# Designing a minibinder against a peptidylprolyl isomerase

The binder covered an aromatic pocket on a peptidylprolyl isomerase, along with the glycine-rich loop on one side and the strand and polar rim on the other.

Target: MIEGTGASPTVSDTVEVHYHGTLTDGTVFDSSVDRGATIKFGLGQVIKGWQEGLAMMKEGGKATLVIPSELAYGDNGSGGAVPPGATLKFEVELFKVNP

Starting binder, 75 residues: MSEEEIVRKLYGALSIYGVKMSDELAREGARHIREEDIDEFRDEFLEEPPEEGESTNERFERFMRRFIRRKRREQ

In silico complex, binder last:
Amino acid sequence: MIEGTGASPTVSDTVEVHYHGTLTDGTVFDSSVDRGATIKFGLGQVIKGWQEGLAMMKEGGKATLVIPSELAYGDNGSGGAVPPGATLKFEVELFKVNP
Amino acid sequence: MSEEEIVRKLYGALSIYGVKMSDELAREGARHIREEDIDEFRDEFLEEPPEEGESTNERFERFMRRFIRRKRREQ
Repeated sequence: MIEGTGASPTVSDTVEVHYHGTLTDGTVFDSSVDRGATIKFGLGQVIKGWQEGLAMMKEGGKATLVIPSELAYGDNGSGGAVPPGATLKFEVELFKVNP
Repeated sequence: MSEEEIVRKLYGALSIYGVKMSDELAREGARHIREEDIDEFRDEFLEEPPEEGESTNERFERFMRRFIRRKRREQ
């Protein structure tokens, strides 16, 4: 984990990140790192676990977010990519707030 | 690639958004979206901002239906 030095985002902000998402057994379900490109998105548009987790980070930081299902996909899961009730683990690198 | 695998990859492409598809939309996506289209789908979704007052799932469904229609015409 690396604490950043810049601003912390709020839900009204846009952020630029790399992320690598795994299930608790290590299965990768999504990864911008594997794709080789960062993403930019409005923090208010994503699952609550990310909103809470990124709000605690600072620009330039890197953290592991362990997100219980109630802050992610809940009991329904995500079409086989994320099983019902799954806890998600994300390695997140926050490059910029409001790039 | 199986329909189940295409659907799984579509959900995985937007994993941080928590979107949900109806069974109907999932089947239509699987019929018309190929594995090589998934990066294009993700990139285009990320570039198109939500409309005013639009929930994330409403944005996703609007975009998905439009994307499927385009892929049908390209076939």

All structures and binding effects here came from computational prediction, with nothing measured at the bench. Each variant was built on the best design so far, the current lead, and compared with it. Swaps always refer to the binder.

## Helix 1 and the pocket

Y11L+L14A changed binder Tyr11, which lay against target Ser78 and Gly79, and binder Leu14, which grazed target Asp30 and Tyr73. According to the model, the pair decreased binding. No reliable pose emerged. Losing a flat ring against the loop may have mattered, but the swaps were not separated.

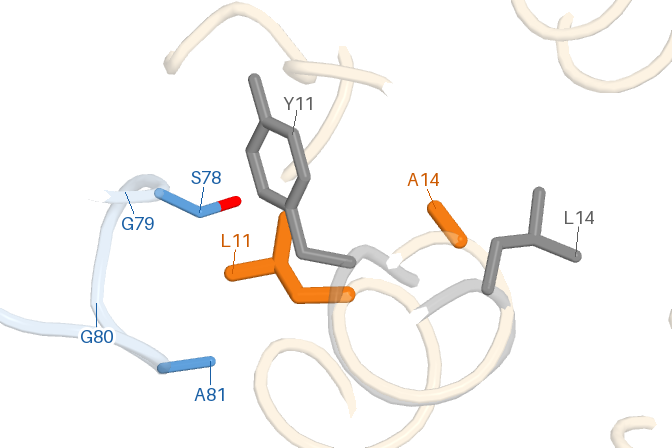
Y11L+L14A near target Ser78 to Ala81, with old side chains gray, new ones orange and target residues blue. Each close-up shows one of several predicted models, with close polar atoms joined by dashes; the text follows the consensus of the predictions, so the two can differ.

S15R replaced binder Ser15, which touched target Phe29 and hydrogen-bonded to Asp30 and, through its backbone, Tyr73. It was likely a setback. The model could not place the binder confidently, perhaps because a long, charged arginine suited these aromatic surroundings poorly.

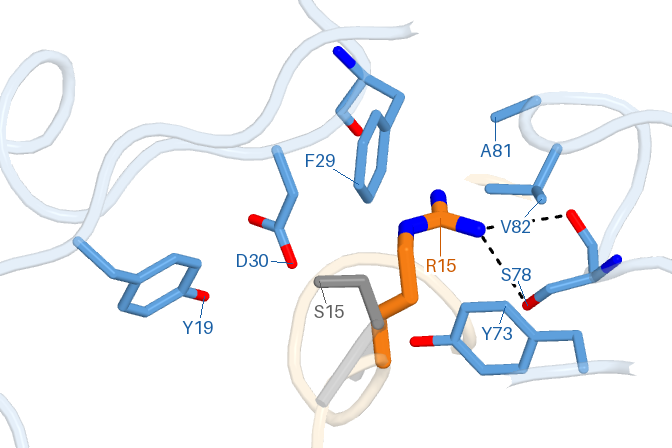
S15R with target Phe29, Asp30, Tyr73 and Val82.

S15V+Y17F changed the same serine plus binder Tyr17, which rested on target Gln45 and Val46. With both applied, predicted binding strengthened, and this became the current lead. Val15 gave up the bond to target Asp30 but packed against Phe29, Tyr73 and Val82, while Phe17 added target Phe41. Better nonpolar packing plausibly outweighed the lost bonds, which included two from binder helix 4 to target Gln45.

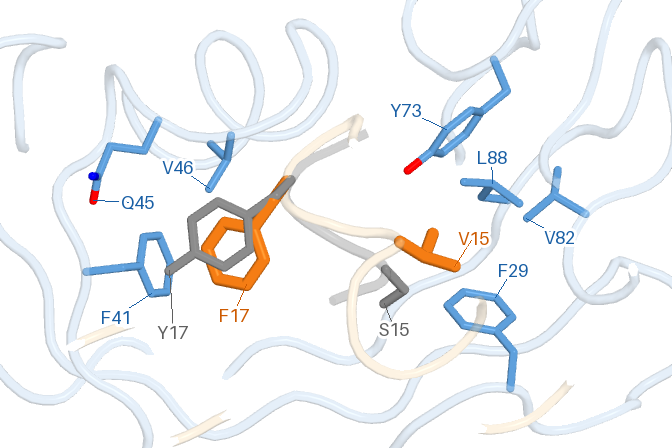
S15V+Y17F with target Phe29, Phe41, Val46, Tyr73 and Val82.

V15Y+G18V altered that valine and binder Gly18, whose backbone bonded to target Tyr73. The prediction was a large step back from the current lead, with no dependable pose. Tyrosine may have crowded the pocket, or valine may have strained a turn that needed glycine's flexibility.

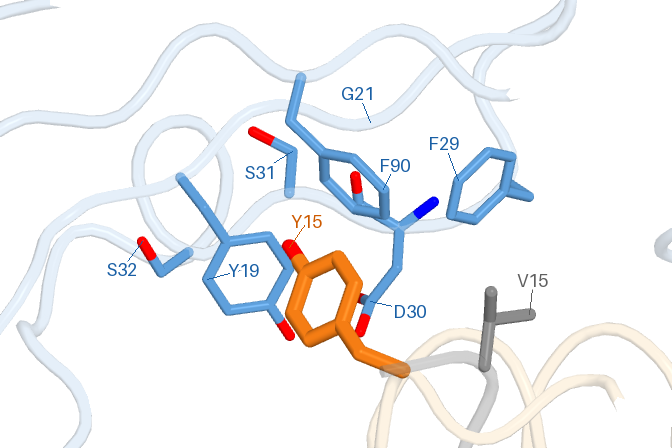
V15Y laid onto the earlier design's pose, near target Tyr19, Phe29 and Asp30.

## The pocket and its edges

V15L+R42H changed binder Val15, among target Phe29, Tyr73 and Val82, and binder Arg42, which lay against target Arg35. This form was predicted to grip less tightly. Its placement was uncertain, so neither leucine's extra reach nor the histidine could be singled out.

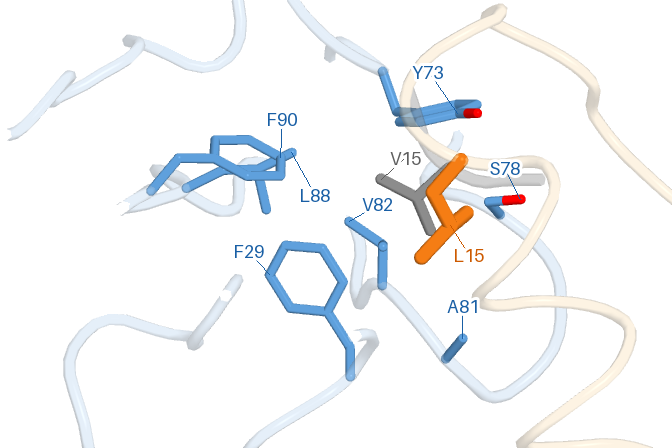
V15L with target Phe29, Tyr73, Val82 and Leu88.

K20N replaced binder Lys20, a loop residue without a steady target contact. According to the model, binding stayed about the same, and the swap was not kept. Asn20 bonded to the backbone of target Gly77, and binder Asp39 gained a salt bridge to target Arg35. These additions brought no clear benefit, possibly because water competes well for exposed polar groups.

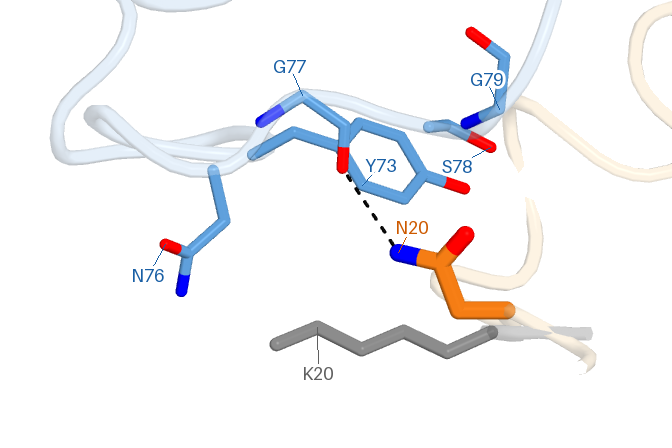
K20N beside target Tyr73, Gly77 and Ser78.

V15Y+I16F changed Val15 again, along with binder Ile16, which sat against target Tyr19, Val46, Trp50 and Phe90 and made a backbone-to-backbone bond with Ile47. The pair was likely a major setback. No convincing complex formed in the model, and two adjacent rings may simply have overfilled the pocket.

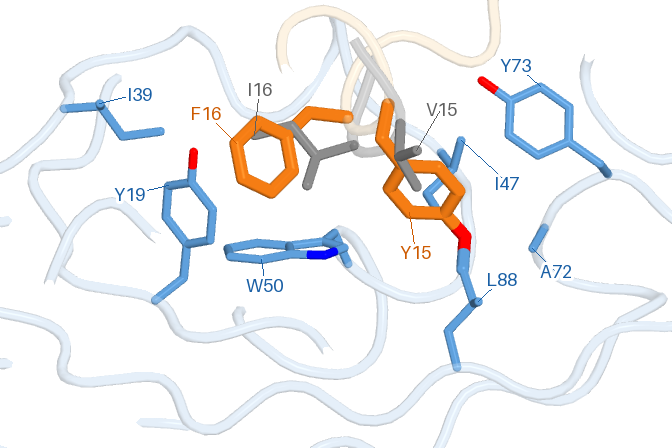
V15Y+I16F with target Tyr19, Ile47, Trp50 and Tyr73.

## Helix 3 and the rim

R42Q replaced binder Arg42, whose positive charge sat close to that of target Arg35. With it applied, predicted binding strengthened, making this the current lead. Gln42 hydrogen-bonded to target Tyr19 and Arg35 and packed against Ile39. A neutral amide probably relieved the repulsion while offering the arginine a partner. Elsewhere, binder Tyr11 shifted onto target Gly80 and Ala81, displacing the contacts of binder Arg8.

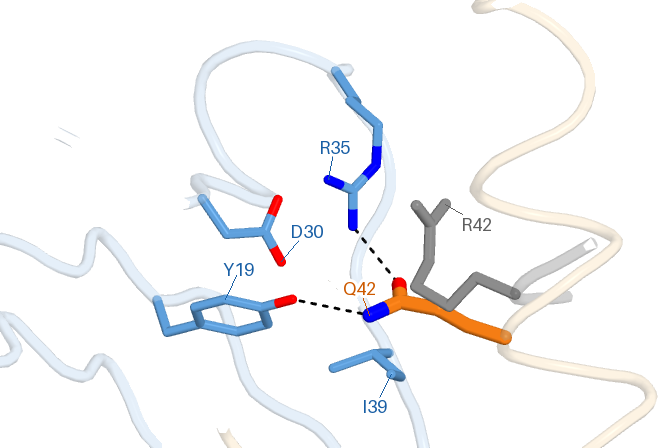
R42Q with target Tyr19, Asp30, Arg35 and Ile39.

Y11L+Q42Y changed both that tyrosine on the target loop and the glutamine bridging target Tyr19 and Arg35. Against the current lead, the model showed a large regression. Leu11 only brushed the loop, whereas Tyr42 kept hydrogen bonds to both partners. That hinted at lost loop packing as the cause, although the bulkier residue at 42 could also have cost something.

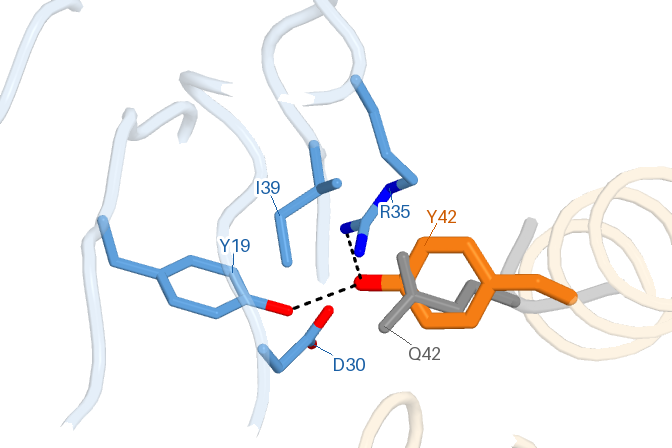
Q42Y with target Tyr19, Asp30, Arg35 and Ile39.

L46W enlarged binder Leu46, which packed against target Ile39, Phe41 and Gln45 and bonded to Gln45 through its backbone. The tryptophan form was predicted to grip far less tightly. It reached target Lys40 and Gly42 but lost Ile39 and the backbone bond, and binder Ile38 left target Arg35. The large ring probably disturbed how helix 3 sat.

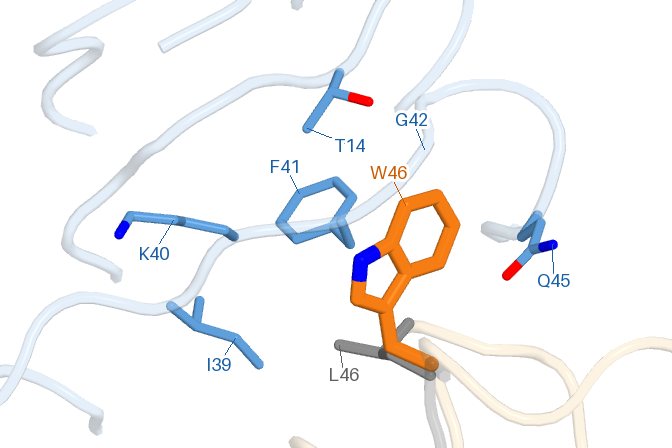
L46W with target Ile39, Lys40, Phe41, Gly42 and Gln45.

## The pocket wall, rim and binder loop

V15S restored the original serine in place of binder Val15, then touching target Phe29 and Val82 and backbone-bonded to Tyr73. According to the model, binding fell sharply. Ser15 kept only the Phe29 contact. This single swap showed that valine mattered in this background, presumably by filling nonpolar space that serine left open.

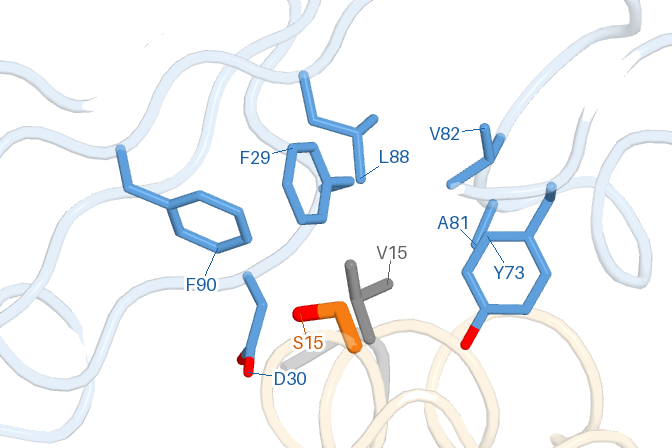
V15S with target Phe29, Asp30, Tyr73 and Val82.

D39Y replaced binder Asp39, which packed against target Arg35 and formed a salt bridge with it. It was likely a setback. Tyr39 still touched the arginine but could not pair with its charge, a plausible reason for the drop. Binder Leu46 also lost its backbone bond to target Gln45.

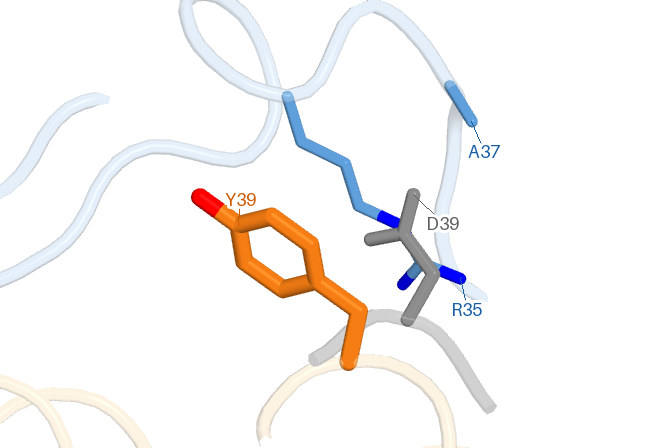
D39Y beside target Arg35 and Ala37.

M1P+K20N changed binder Met1, which had no steady contact, and Lys20, by now touching target Tyr73 and Ser78 and bonded to the Gly77 backbone. With both applied, predicted binding strengthened greatly, and this became the current lead. Asn20 kept the Gly77 bond and added one to target Ser78, while Pro1 made no steady contact.

The short amide may have suited the loop better. However, K20N alone had been neutral before R42Q, so the gain could have depended on that background, on the proline, or on both.

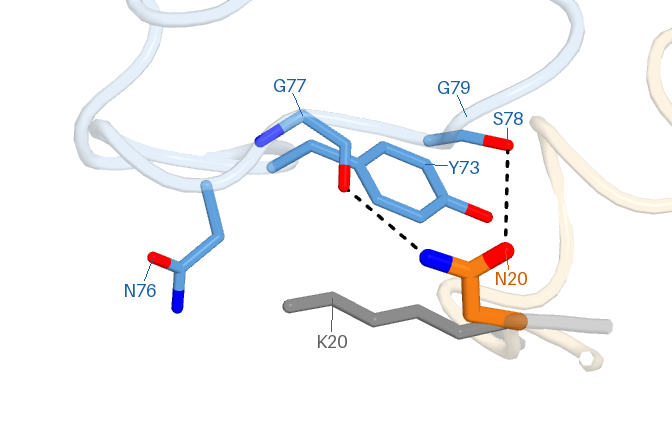
K20N beside target Tyr73, Gly77 and Ser78.

## Nonpolar contacts on both helices

L14K+L46E replaced binder Leu14, backbone-bonded to target Tyr73, and Leu46, on target Ile39, Phe41 and Gln45. The prediction fell far below the current lead, and no trustworthy pose remained. Glutamate against a largely nonpolar patch was a plausible cause, though the lysine may also have hurt.

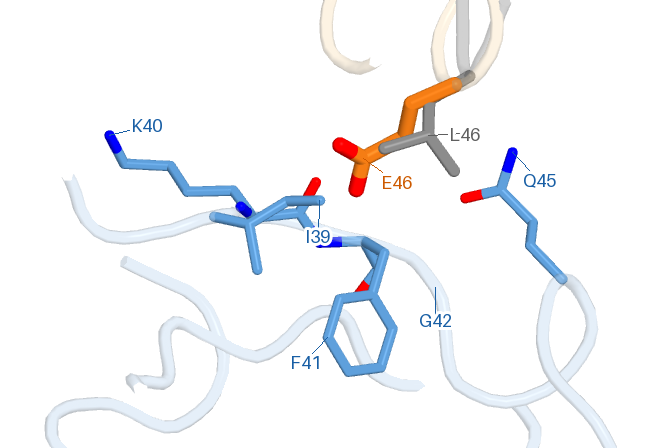
L46E laid onto the earlier design's pose, near target Ile39, Phe41 and Gln45.

G12H+V15Y changed binder Gly12, which skimmed target Phe29, Asp30 and Ala81, and Val15, against target Phe29, Tyr73 and Val82. This form was predicted to grip much less tightly. Yet His12 bonded to the target Phe29 backbone, and Tyr15 spread onto target Asp30, Ser78 and Ala81. Binder Leu14 lost its bond to target Tyr73, and binder Ile38 and Asp39 lost packing on target Arg35, suggesting that the added bulk shifted the binder.

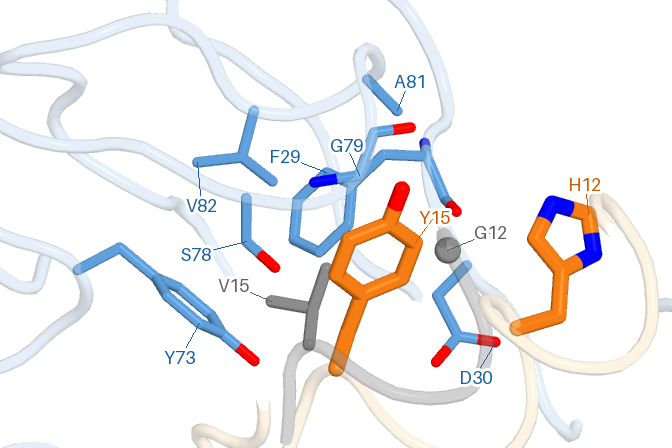
G12H+V15Y with target Phe29, Asp30, Tyr73, Ser78 and Ala81.

I16V trimmed one carbon from binder Ile16, which nestled against target Tyr19, Trp50 and Phe90. According to the model, binding decreased steeply. Val16 kept those partners and the backbone bond to target Ile47, and even added Val46, so the contacts did not explain the loss. It may have filled the pocket less completely.

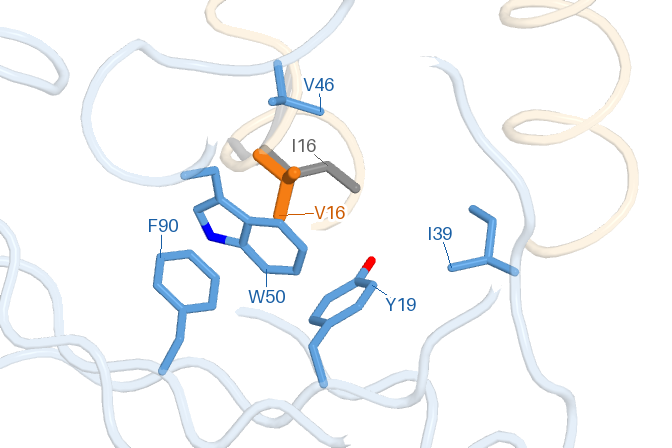
I16V with target Tyr19, Val46, Trp50 and Phe90.

Y11A+A13P changed binder Tyr11, on target Gly80, and Ala13, which only just reached target Asp30. The pair was likely a severe setback. Ala11 still touched Gly80 and Pro13 packed against Asp30, but binder Ile38 and Asp39 came away from target Arg35. Proline cannot donate a backbone hydrogen bond and may have distorted helix 1, while alanine offered the loop less surface.

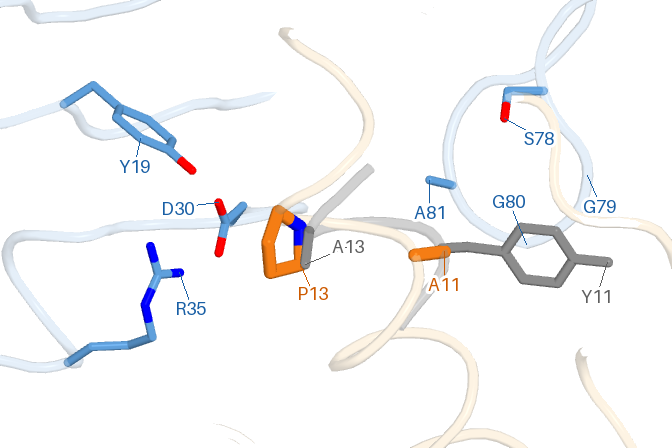
Y11A+A13P with target Asp30, Arg35 and Ser78 to Ala81.

V15I+D39H changed binder Val15, on target Phe29, Tyr73 and Val82, and Asp39, paired with target Arg35. With both applied, predicted binding weakened. Ile15 kept valine's contacts and added target Ala81, while His39 touched target Ala37 instead of the arginine. The missing salt bridge fitted the D39Y result, although isoleucine's own effect remained unknown.

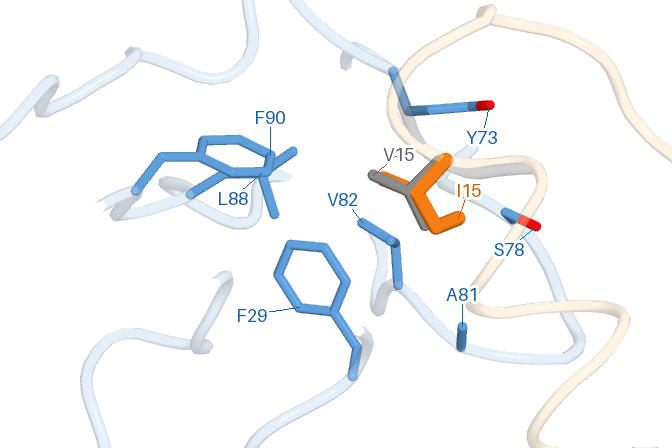
V15I with target Phe29, Tyr73, Ala81 and Val82.

## What this target wants from a binder

The best design carried M1P+S15V+Y17F+K20N+R42Q. It had a confidently modelled interface and was predicted to bind far better than the start.

Final binder: PSEEEIVRKLYGALVIFGVNMSDELAREGARHIREEDIDEFQDEFLEEPPEEGESTNERFERFMRRFIRRKRREQ

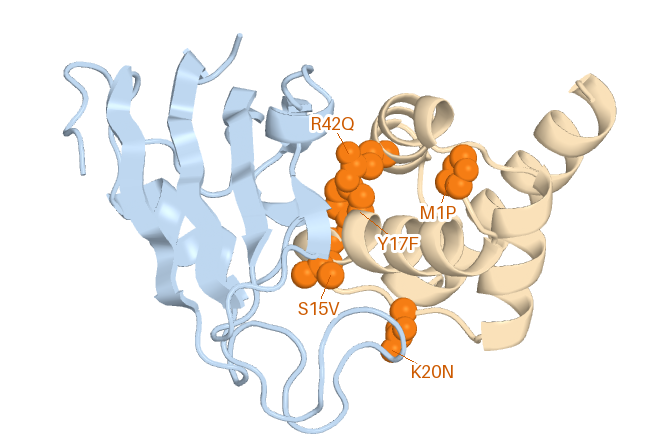
The final complex, with the target pale blue, the binder pale orange and side chains that differ from the start as orange spheres.

In the pocket, the predictions favored closely fitted aliphatic residues: binder Ile16 against target Tyr19, Trp50 and Phe90, and binder Val15 against target Phe29, Tyr73 and Val82. Shrinking either was costly, and every variant with a ring at either position did badly, though always with a second swap. Backbone bonds from binder Leu14, Val15, Gly18 and Val19 to target Tyr73, and from binder Ile16 to target Ile47, argued for preserving the shape of this stretch.

At the rim, the models favored neutral, hydrogen-bonding Gln42 and acidic Asp39 facing target Arg35, with medium-sized, nonpolar Leu46 on target Ile39 and Phe41. Along the glycine-rich loop they favored binder Tyr11 and Asn20, although neither benefit was isolated, and the same was true of Pro1 and Phe17.

The predictions argued against positive charge beside target Arg35, a long charged residue at binder position 15 and a large ring at 46. More tentatively, they disfavored charge at 14 or 46, proline within helix 1, and added bulk at the binder's glycines 12 and 18.